# Antibody variants against putative 2'-deoxynucleoside 5'-phosphate N-hydrolase 1

The target is putative 2'-deoxynucleoside 5'-phosphate N-hydrolase 1 from Methanosarcinaceae: MKVFFSGSIRGGRELLSVYQYLCTLIASLGHKVLSEHVADSELENIESLMTEQEIFARDMSLLEHSECLIAEVTIPSIGVGYEICSAVQRNMPVLCLYKAGSNVSAMIQGNPGVIVQQYSAMEDLKIILASFFQHVGQKYVDNG

The starting Fv, numbered sequentially along each chain: VH: EVTLKESGPALVKPTQTLTLTCTFSGFSLSDAGSIVGWIRQPPGKALEWLANIVPDDIKLYNPSLKNRLTISKDTSKNQVVLTMTNMDPVDTATYYCARVKTNRLSVWGQGTMVTVSS VL: DIQMTQSPSSLSASVGDRVTITCLASEDIIGYLAWYQQKPGKAPKLLIYAARVLQSGVPSRFSGSGSGTDYTLTISSLQPEDFATYYCQQGDYYSMTFGGGTKVEIK

The two are predicted to dock like this:
Amino acid sequence: MKVFFSGSIRGGRELLSVYQYLCTLIASLGHKVLSEHVADSELENIESLMTEQEIFARDMSLLEHSECLIAEVTIPSIGVGYEICSAVQRNMPVLCLYKAGSNVSAMIQGNPGVIVQQYSAMEDLKIILASFFQHVGQKYVDNG
Amino acid sequence: EVTLKESGPALVKPTQTLTLTCTFSGFSLSDAGSIVGWIRQPPGKALEWLANIVPDDIKLYNPSLKNRLTISKDTSKNQVVLTMTNMDPVDTATYYCARVKTNRLSVWGQGTMVTVSS
Amino acid sequence: DIQMTQSPSSLSASVGDRVTITCLASEDIIGYLAWYQQKPGKAPKLLIYAARVLQSGVPSRFSGSGSGTDYTLTISSLQPEDFATYYCQQGDYYSMTFGGGTKVEIK
């Protein structure tokens, strides 16, 4: 599947290592992350060469070409929230992941269009992702 | 400063298994987001990606070679090991290890030439 | 697999010349393109990533451009140390492919 991975950029980069792990795990499960830049340690250098309009257009194009969205929502981010909402409005499968003990917005926790899962250890993420892709694979038939 | 160095045999006979070791410094495989990859280059030919290894033992292989490749790590020694089975003369190449950042190879080892002949 | 077609395969140029190398991807790679320089007997060196970002320590005479399937490396004023083979590369975590290379020679 083509996956839009969403994680905090301007809300803080404290969980960059978790984003990198998630992107490599998605790849190891046989899926393709279109938004690879979200997990790039040099993202600020990449985006310093882009206008705000170019960044928005790139991210919306990647979302449009994606078949599902996986977000790490531990760090509050307006951009992540916008992308989640956009994906739900497009009837895309959406998985939101947060660290146990985090205070995650009701706009995510209470959203019936989103699968929300907490994790405590990195091993939890393997199980959660495998389950999500099995569930989505049963409903999503590759139409090309 | 990040450095990587390949070690292993210079000569391997057809059908034998090649084992190469990458020893690196300036980062640790226990660091999240630390990725080491292997690339080869036959004499006078293009580069070919072989495998990546990540913290937490995620391993990614070139699909055309996946049945012949095994990658592993020893975090305490700052080492990554590549094993390639059933070597053939067409596998004669310089083998590099490198630090991977997302989708690019930011720092390369000097490479080690491996010749496969009887 | 995404195929990378690099052109020209070789070129001759003089010190001070503007040099342009092109790389065509078989499908849209969304700007996820890197350029490498390799001198004889040496490992490749990363020059540019994400199509247009200079790696730290790379001289500003190197620049990258392009989008979609079409990408270009430019050397604005060729220096003696720039005579080398150049490779483009696209990829992600499980699929990296390289162009065939462009050898830049002294005229």

All structures and binding outcomes here are computed, not measured.

## Design 1

Q: VH Lys101 forms a salt bridge with target Glu42, and VL Ala50 touches target Ile46. Do VH K101R and VL A50M help or harm binding?

A: They harm predicted binding severely, so the parent sequence stays. No reliable bound arrangement emerges, leaving no contacts to explain the loss.

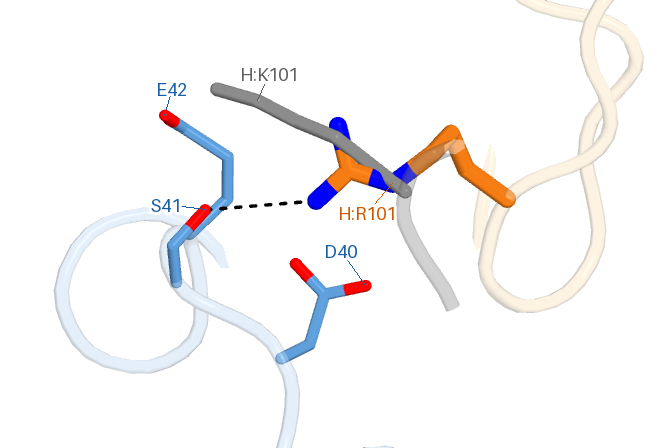
VH K101R near target Asp40, Ser41 and Glu42, with the old side chain gray, the new orange and target residues blue. Dashes in these pictures mark polar contacts in a single prediction; a bond that most other predictions lack is treated as absent in the text.

## Design 2

Q: VL Tyr93 lies against target Cys23, Thr24 and Ala27, and VL Tyr94 against target Ala27 and Lys32. Do VL Y93K and Y94V improve on the parent sequence?

A: No, predicted binding declines sharply, and both are dropped. The complex cannot be modelled confidently. Removing both rings may cost important packing.

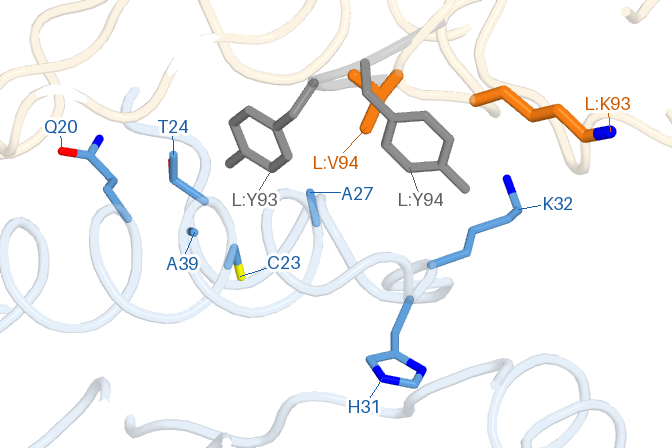
VL Y93K and Y94V near target Cys23, Thr24, Ala27 and Lys32.

## Design 3

Q: VH Asp56 touches target Tyr21, and VL Ile30 touches target Leu62. Do VH D56H and VL I30Y make a weaker or stronger partner?

A: Stronger, the prediction suggests, and both enter the parent sequence. VH His56 still meets target Tyr21, while VL Tyr30 spans target Leu34, Leu62 and His65. Covering more of this largely hydrophobic patch may help, though neither replacement is tested alone.

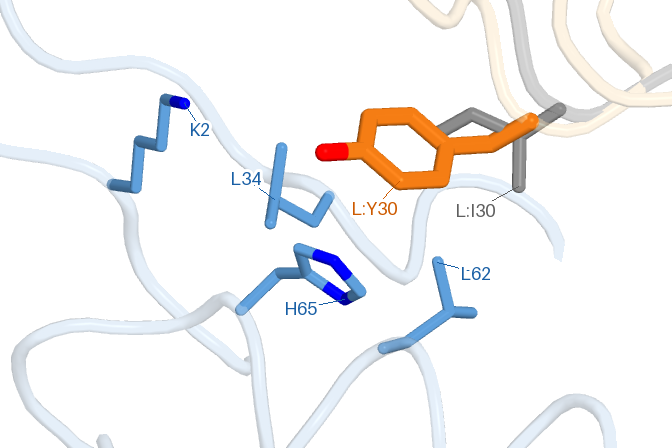
VL I30Y beside target Leu34, Leu62 and His65.

## Design 4

Q: VH Pro55 has no lasting target contact, and VH Leu60 touches target Ser28. Would VH P55W and L60F be worth keeping?

A: Yes, modelled binding improves, and both carry forward. VH Trp55 rests on target Gln20, Tyr21 and Thr24, VH Phe60 covers target Ala27 and Ser28, and VH His56 gains a hydrogen bond to target Thr24. Together, the rings probably fit this helix more fully.

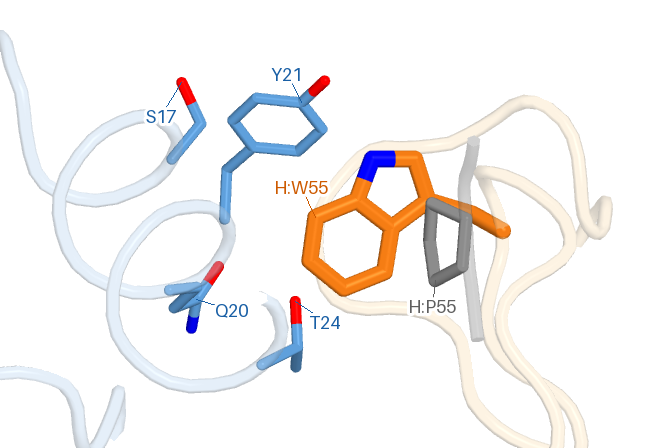
VH P55W beside target Gln20, Tyr21 and Thr24.

## Design 5

Q: VH Val54 grazes target Thr24, while VL Tyr94 meets target Ala27 and Lys32. Do VH V54Y and VL Y94T help or harm?

A: Neither, really, in the prediction, so the parent sequence stands. VH Tyr54 settles against target Thr24, and VL Thr94 keeps only target Ala27. Nearby gains and losses may cancel: VH Ile58, for example, reaches target Thr24 as VH Trp55 leaves it.

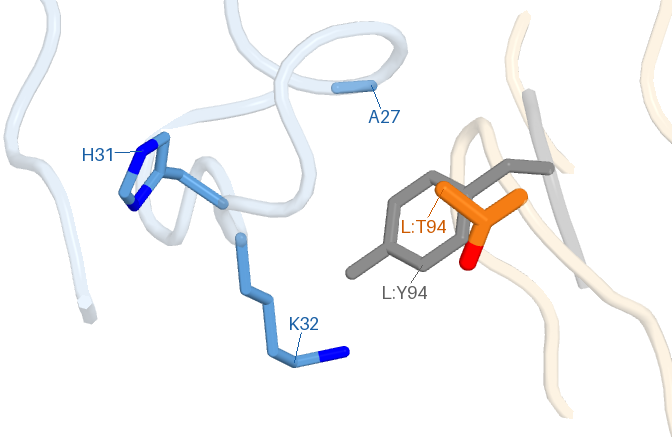
VL Y94T near target Ala27, His31 and Lys32.

## Design 6

Q: VL Tyr30 covers target Leu34, Leu62 and His65. VL Tyr32 hydrogen-bonds to target His37 and nearby loop backbone. Do VL Y30N and Y32F improve binding?

A: No, computed binding declines, and neither is kept. VL Asn30 touches only target Leu62, while VL Phe32, lacking the hydroxyl, meets target His37 without hydrogen bonds. Either reduced coverage or lost bonding could be responsible.

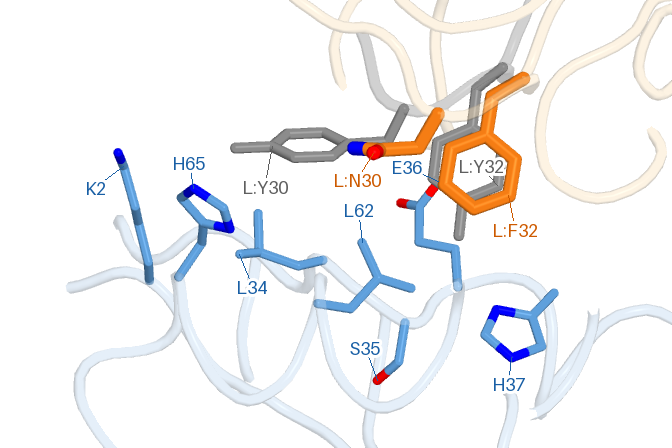
VL Y30N and Y32F near target Leu34, Glu36, His37, Leu62 and His65.

## Design 7

Q: VL Tyr32 bonds to target Leu34, Glu36 and His37, and VL Tyr93 touches target Cys23 and Thr24. Is the variant with VL Y32R and Y93W weaker or stronger?

A: Apparently neither, as modelled, and it is set aside. VL Arg32 bonds to the backbone of target Val33 and Leu34, and VL Trp93 adds hydrogen bonds to target Glu36. Repulsion between the arginine and target Lys32 may offset the gains.

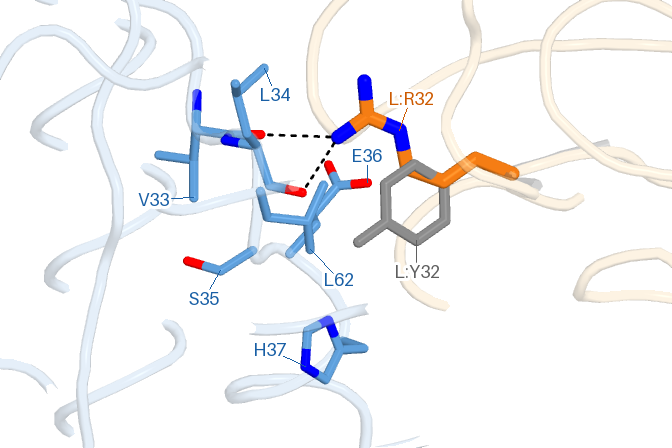
VL Y32R beside target Val33, Leu34, Glu36 and His37.

## Design 8

Q: VL Tyr94 rests against target Ala27 and Lys32. Would VL Y94S be worth adopting?

A: Yes, predicted binding improves, and it joins the parent sequence. The serine only brushes target Ala27, while VH His56 gains contact with target Leu25. Less bulk may let the antibody settle differently, but the contacts do not clearly explain the gain, and the small threonine brought none when paired with VH V54Y.

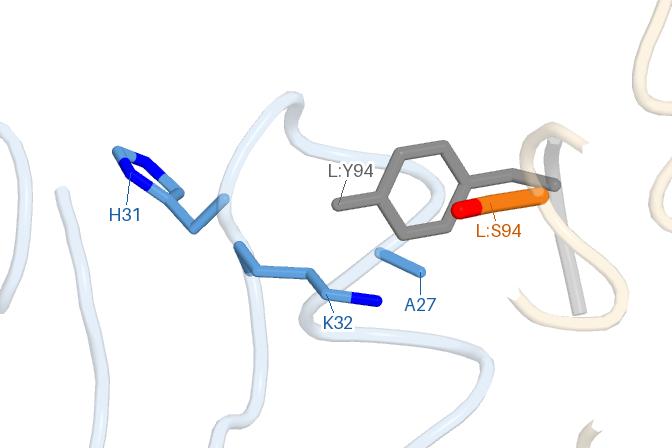
VL Y94S near target Ala27, His31 and Lys32.

## Design 9

Q: VH Lys101 pairs with target Glu42, and VL Ser94 skims target Ala27. Do VH K101H and VL S94D help or harm?

A: Neither, by the prediction, so the parent sequence remains. VH His101 trades the salt bridge for a hydrogen bond to target Ser41. VL Asp94 forms a salt bridge with target Lys32, but VL Asp92 loses its own to that lysine, so the pairing probably just moves.

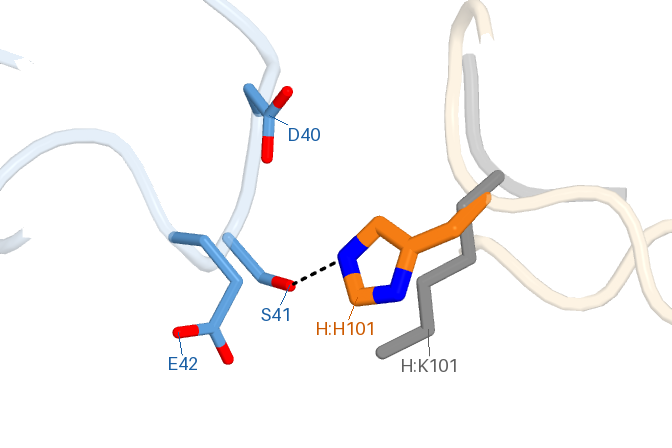
VH K101H beside target Asp40, Ser41 and Glu42.

## Design 10

Q: VH His56 touches target Tyr21 and Leu25 and hydrogen-bonds to target Thr24. Does VH H56F improve on the parent sequence?

A: No, modelled binding declines, and histidine stays. Phenylalanine contacts target Tyr21 and Thr24 but misses Leu25 and cannot make the hydrogen bond. This site seems to prefer a ring with polar atoms.

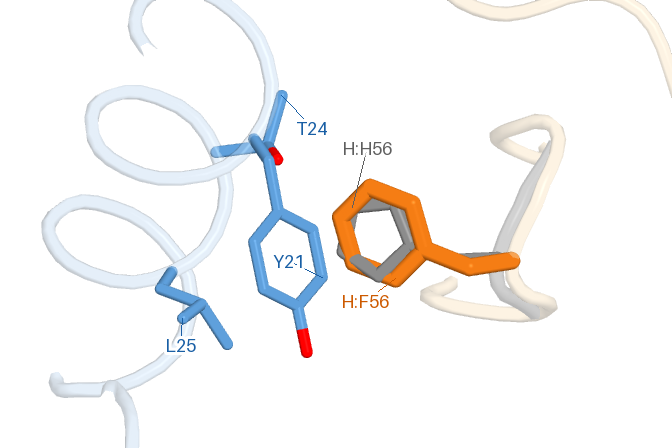
VH H56F beside target Tyr21, Thr24 and Leu25.

## Design 11

Q: VL Tyr49, in the framework, lies against target Glu42 and Ile46. Is the VL Y49W variant a weaker or stronger partner?

A: Apparently neither; predicted binding is similar, and tyrosine stays. Tryptophan keeps both contacts and adds target Asn45, while VH Arg104 gains a salt bridge to target Glu42. These additions may be worth little on a polar loop, where water competes.

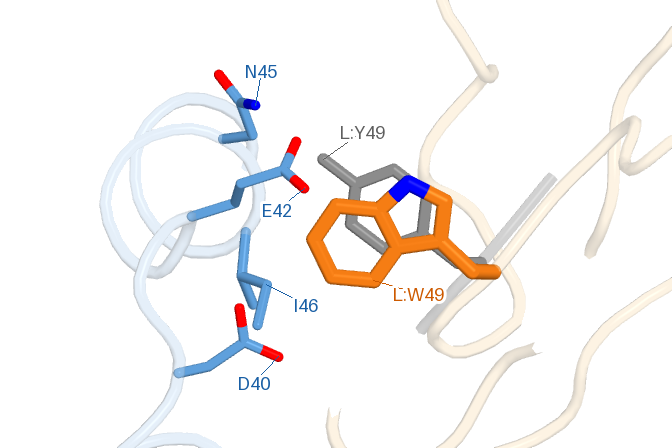
VL Y49W near target Glu42, Asn45 and Ile46.

## Design 12

Q: VL Val53 sits against target Asn45, Ile46 and Leu49. Would VL V53I be worth keeping?

A: Not especially; computed binding barely changes, and valine stays. Isoleucine touches the same residues, suggesting that valine already fills the site adequately.

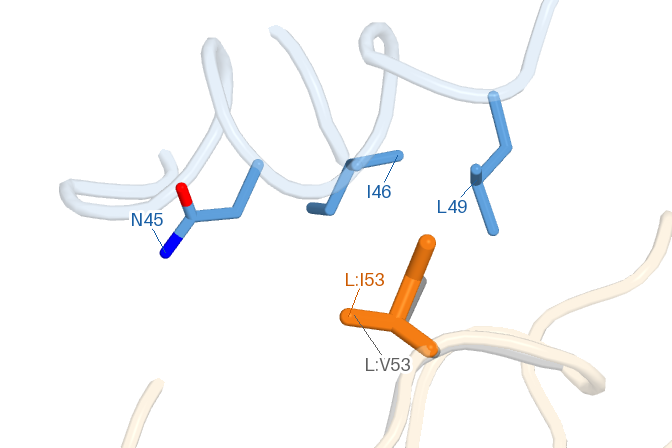
VL V53I beside target Asn45, Ile46 and Leu49.

## Design 13

Q: VH Phe60 covers target Ala27 and Ser28, and VH Asn103 hydrogen-bonds to target Glu36. Do VH F60Y and N103K help or harm?

A: They harm predicted binding greatly and are discarded. VH Tyr60 adds a hydrogen bond to the backbone of target Thr24, and VH Lys103 forms a salt bridge with target Glu36. However, VH His56 loses target Leu25, VH Lys101 its bridge to target Glu42, and VL Tyr32 its bond to target Leu34. Accommodating the longer side chains may disturb the wider fit.

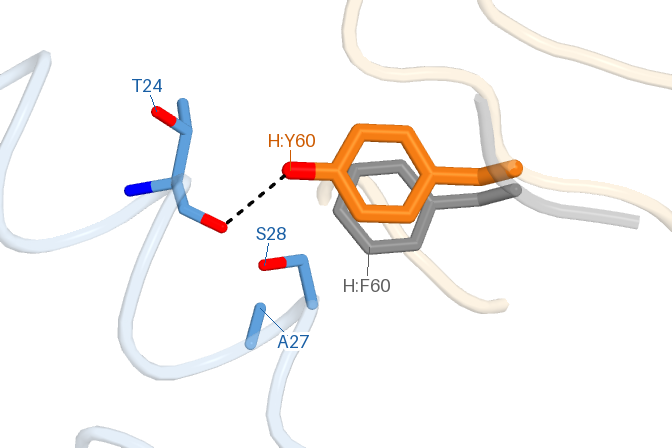
VH F60Y near target Thr24, Ala27 and Ser28.

## Design 14

Q: VH His56 bonds to target Thr24, and VH Ile58 touches target Leu25 and Ser28. Do VH H56F and I58K improve binding?

A: No, predicted binding falls steeply, and the parent sequence stands. VH Phe56 again lacks the hydrogen bond, while VH Lys58 loses target Leu25 and approaches target Lys126. The decline exceeds that of VH H56F alone, suggesting an added cost from charge repulsion or lost hydrophobic contact.

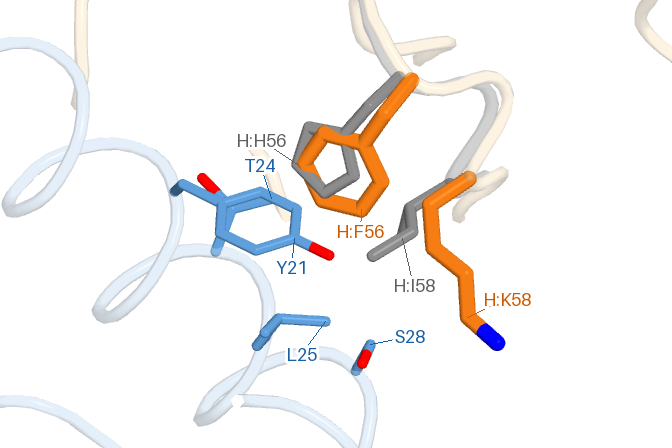
VH H56F and I58K near target Tyr21, Thr24, Leu25 and Ser28.

## Design 15

Q: VL Tyr32 hydrogen-bonds to target His37 and the backbone of target Leu34 and Glu36. Does VL Y32Q make a weaker or stronger partner?

A: Apparently neither, as computed, so tyrosine remains. Glutamine touches target Glu36 and hydrogen-bonds to target Lys32, which may compensate for the lost bonds.

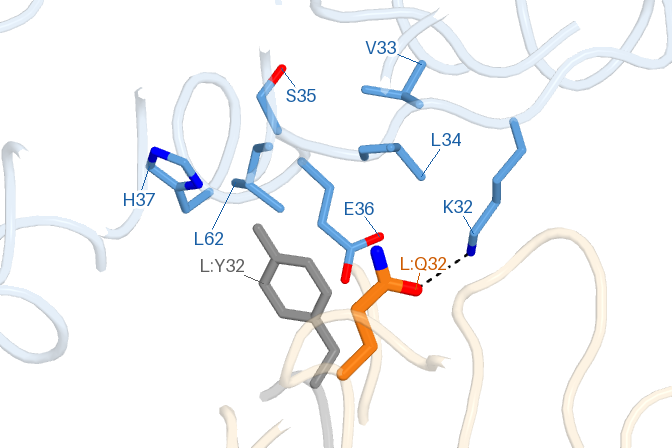
VL Y32Q beside target Lys32, Leu34, Glu36 and His37.

## What the predictions favor

Design 8 is the best overall, with far better predicted binding than the start and a confidently modelled interface. It carries VH P55W, D56H and L60F, and VL I30Y and Y94S.

Its sequence: VH: EVTLKESGPALVKPTQTLTLTCTFSGFSLSDAGSIVGWIRQPPGKALEWLANIVWHDIKFYNPSLKNRLTISKDTSKNQVVLTMTNMDPVDTATYYCARVKTNRLSVWGQGTMVTVSS VL: DIQMTQSPSSLSASVGDRVTITCLASEDIYGYLAWYQQKPGKAPKLLIYAARVLQSGVPSRFSGSGSGTDYTLTISSLQPEDFATYYCQQGDYSSMTFGGGTKVEIK

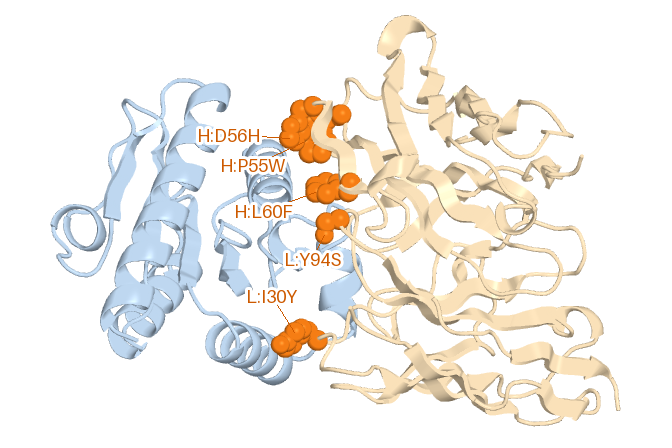
The final complex, with the target pale blue, the binder pale orange and side chains differing from the start as orange spheres.

Along the target helix from Gln20 to Ser28, the predictions favor aromatic VH Trp55 and Phe60 together, hydrogen-bonding VH His56, hydrophobic VH Ile58 and a small serine at VL 94. Keeping a ring at VL 93 looks prudent. Over target Leu34, Leu62 and His65, they favor designs with a broad tyrosine at VL 30.

At the target's loops, VL 32 appears to accept several side chains that can hydrogen-bond. The favored design meets target Glu42, Asp40 and Glu54 with positive VH Lys101, VH Arg104 and VL Arg52, respectively, though the arginines are never varied. Neutral VH Asn103 bonds to target Glu36. Extra bulk at VL 49 or 53 brings no predicted benefit.

The predictions argue against VH H56F, especially with VH I58K. They also disfavor three pairs whose members are not tested separately: VH K101R with VL A50M, VL Y93K with Y94V, and VH F60Y with N103K. A new hydrogen bond or salt bridge is best weighed against the contacts it displaces.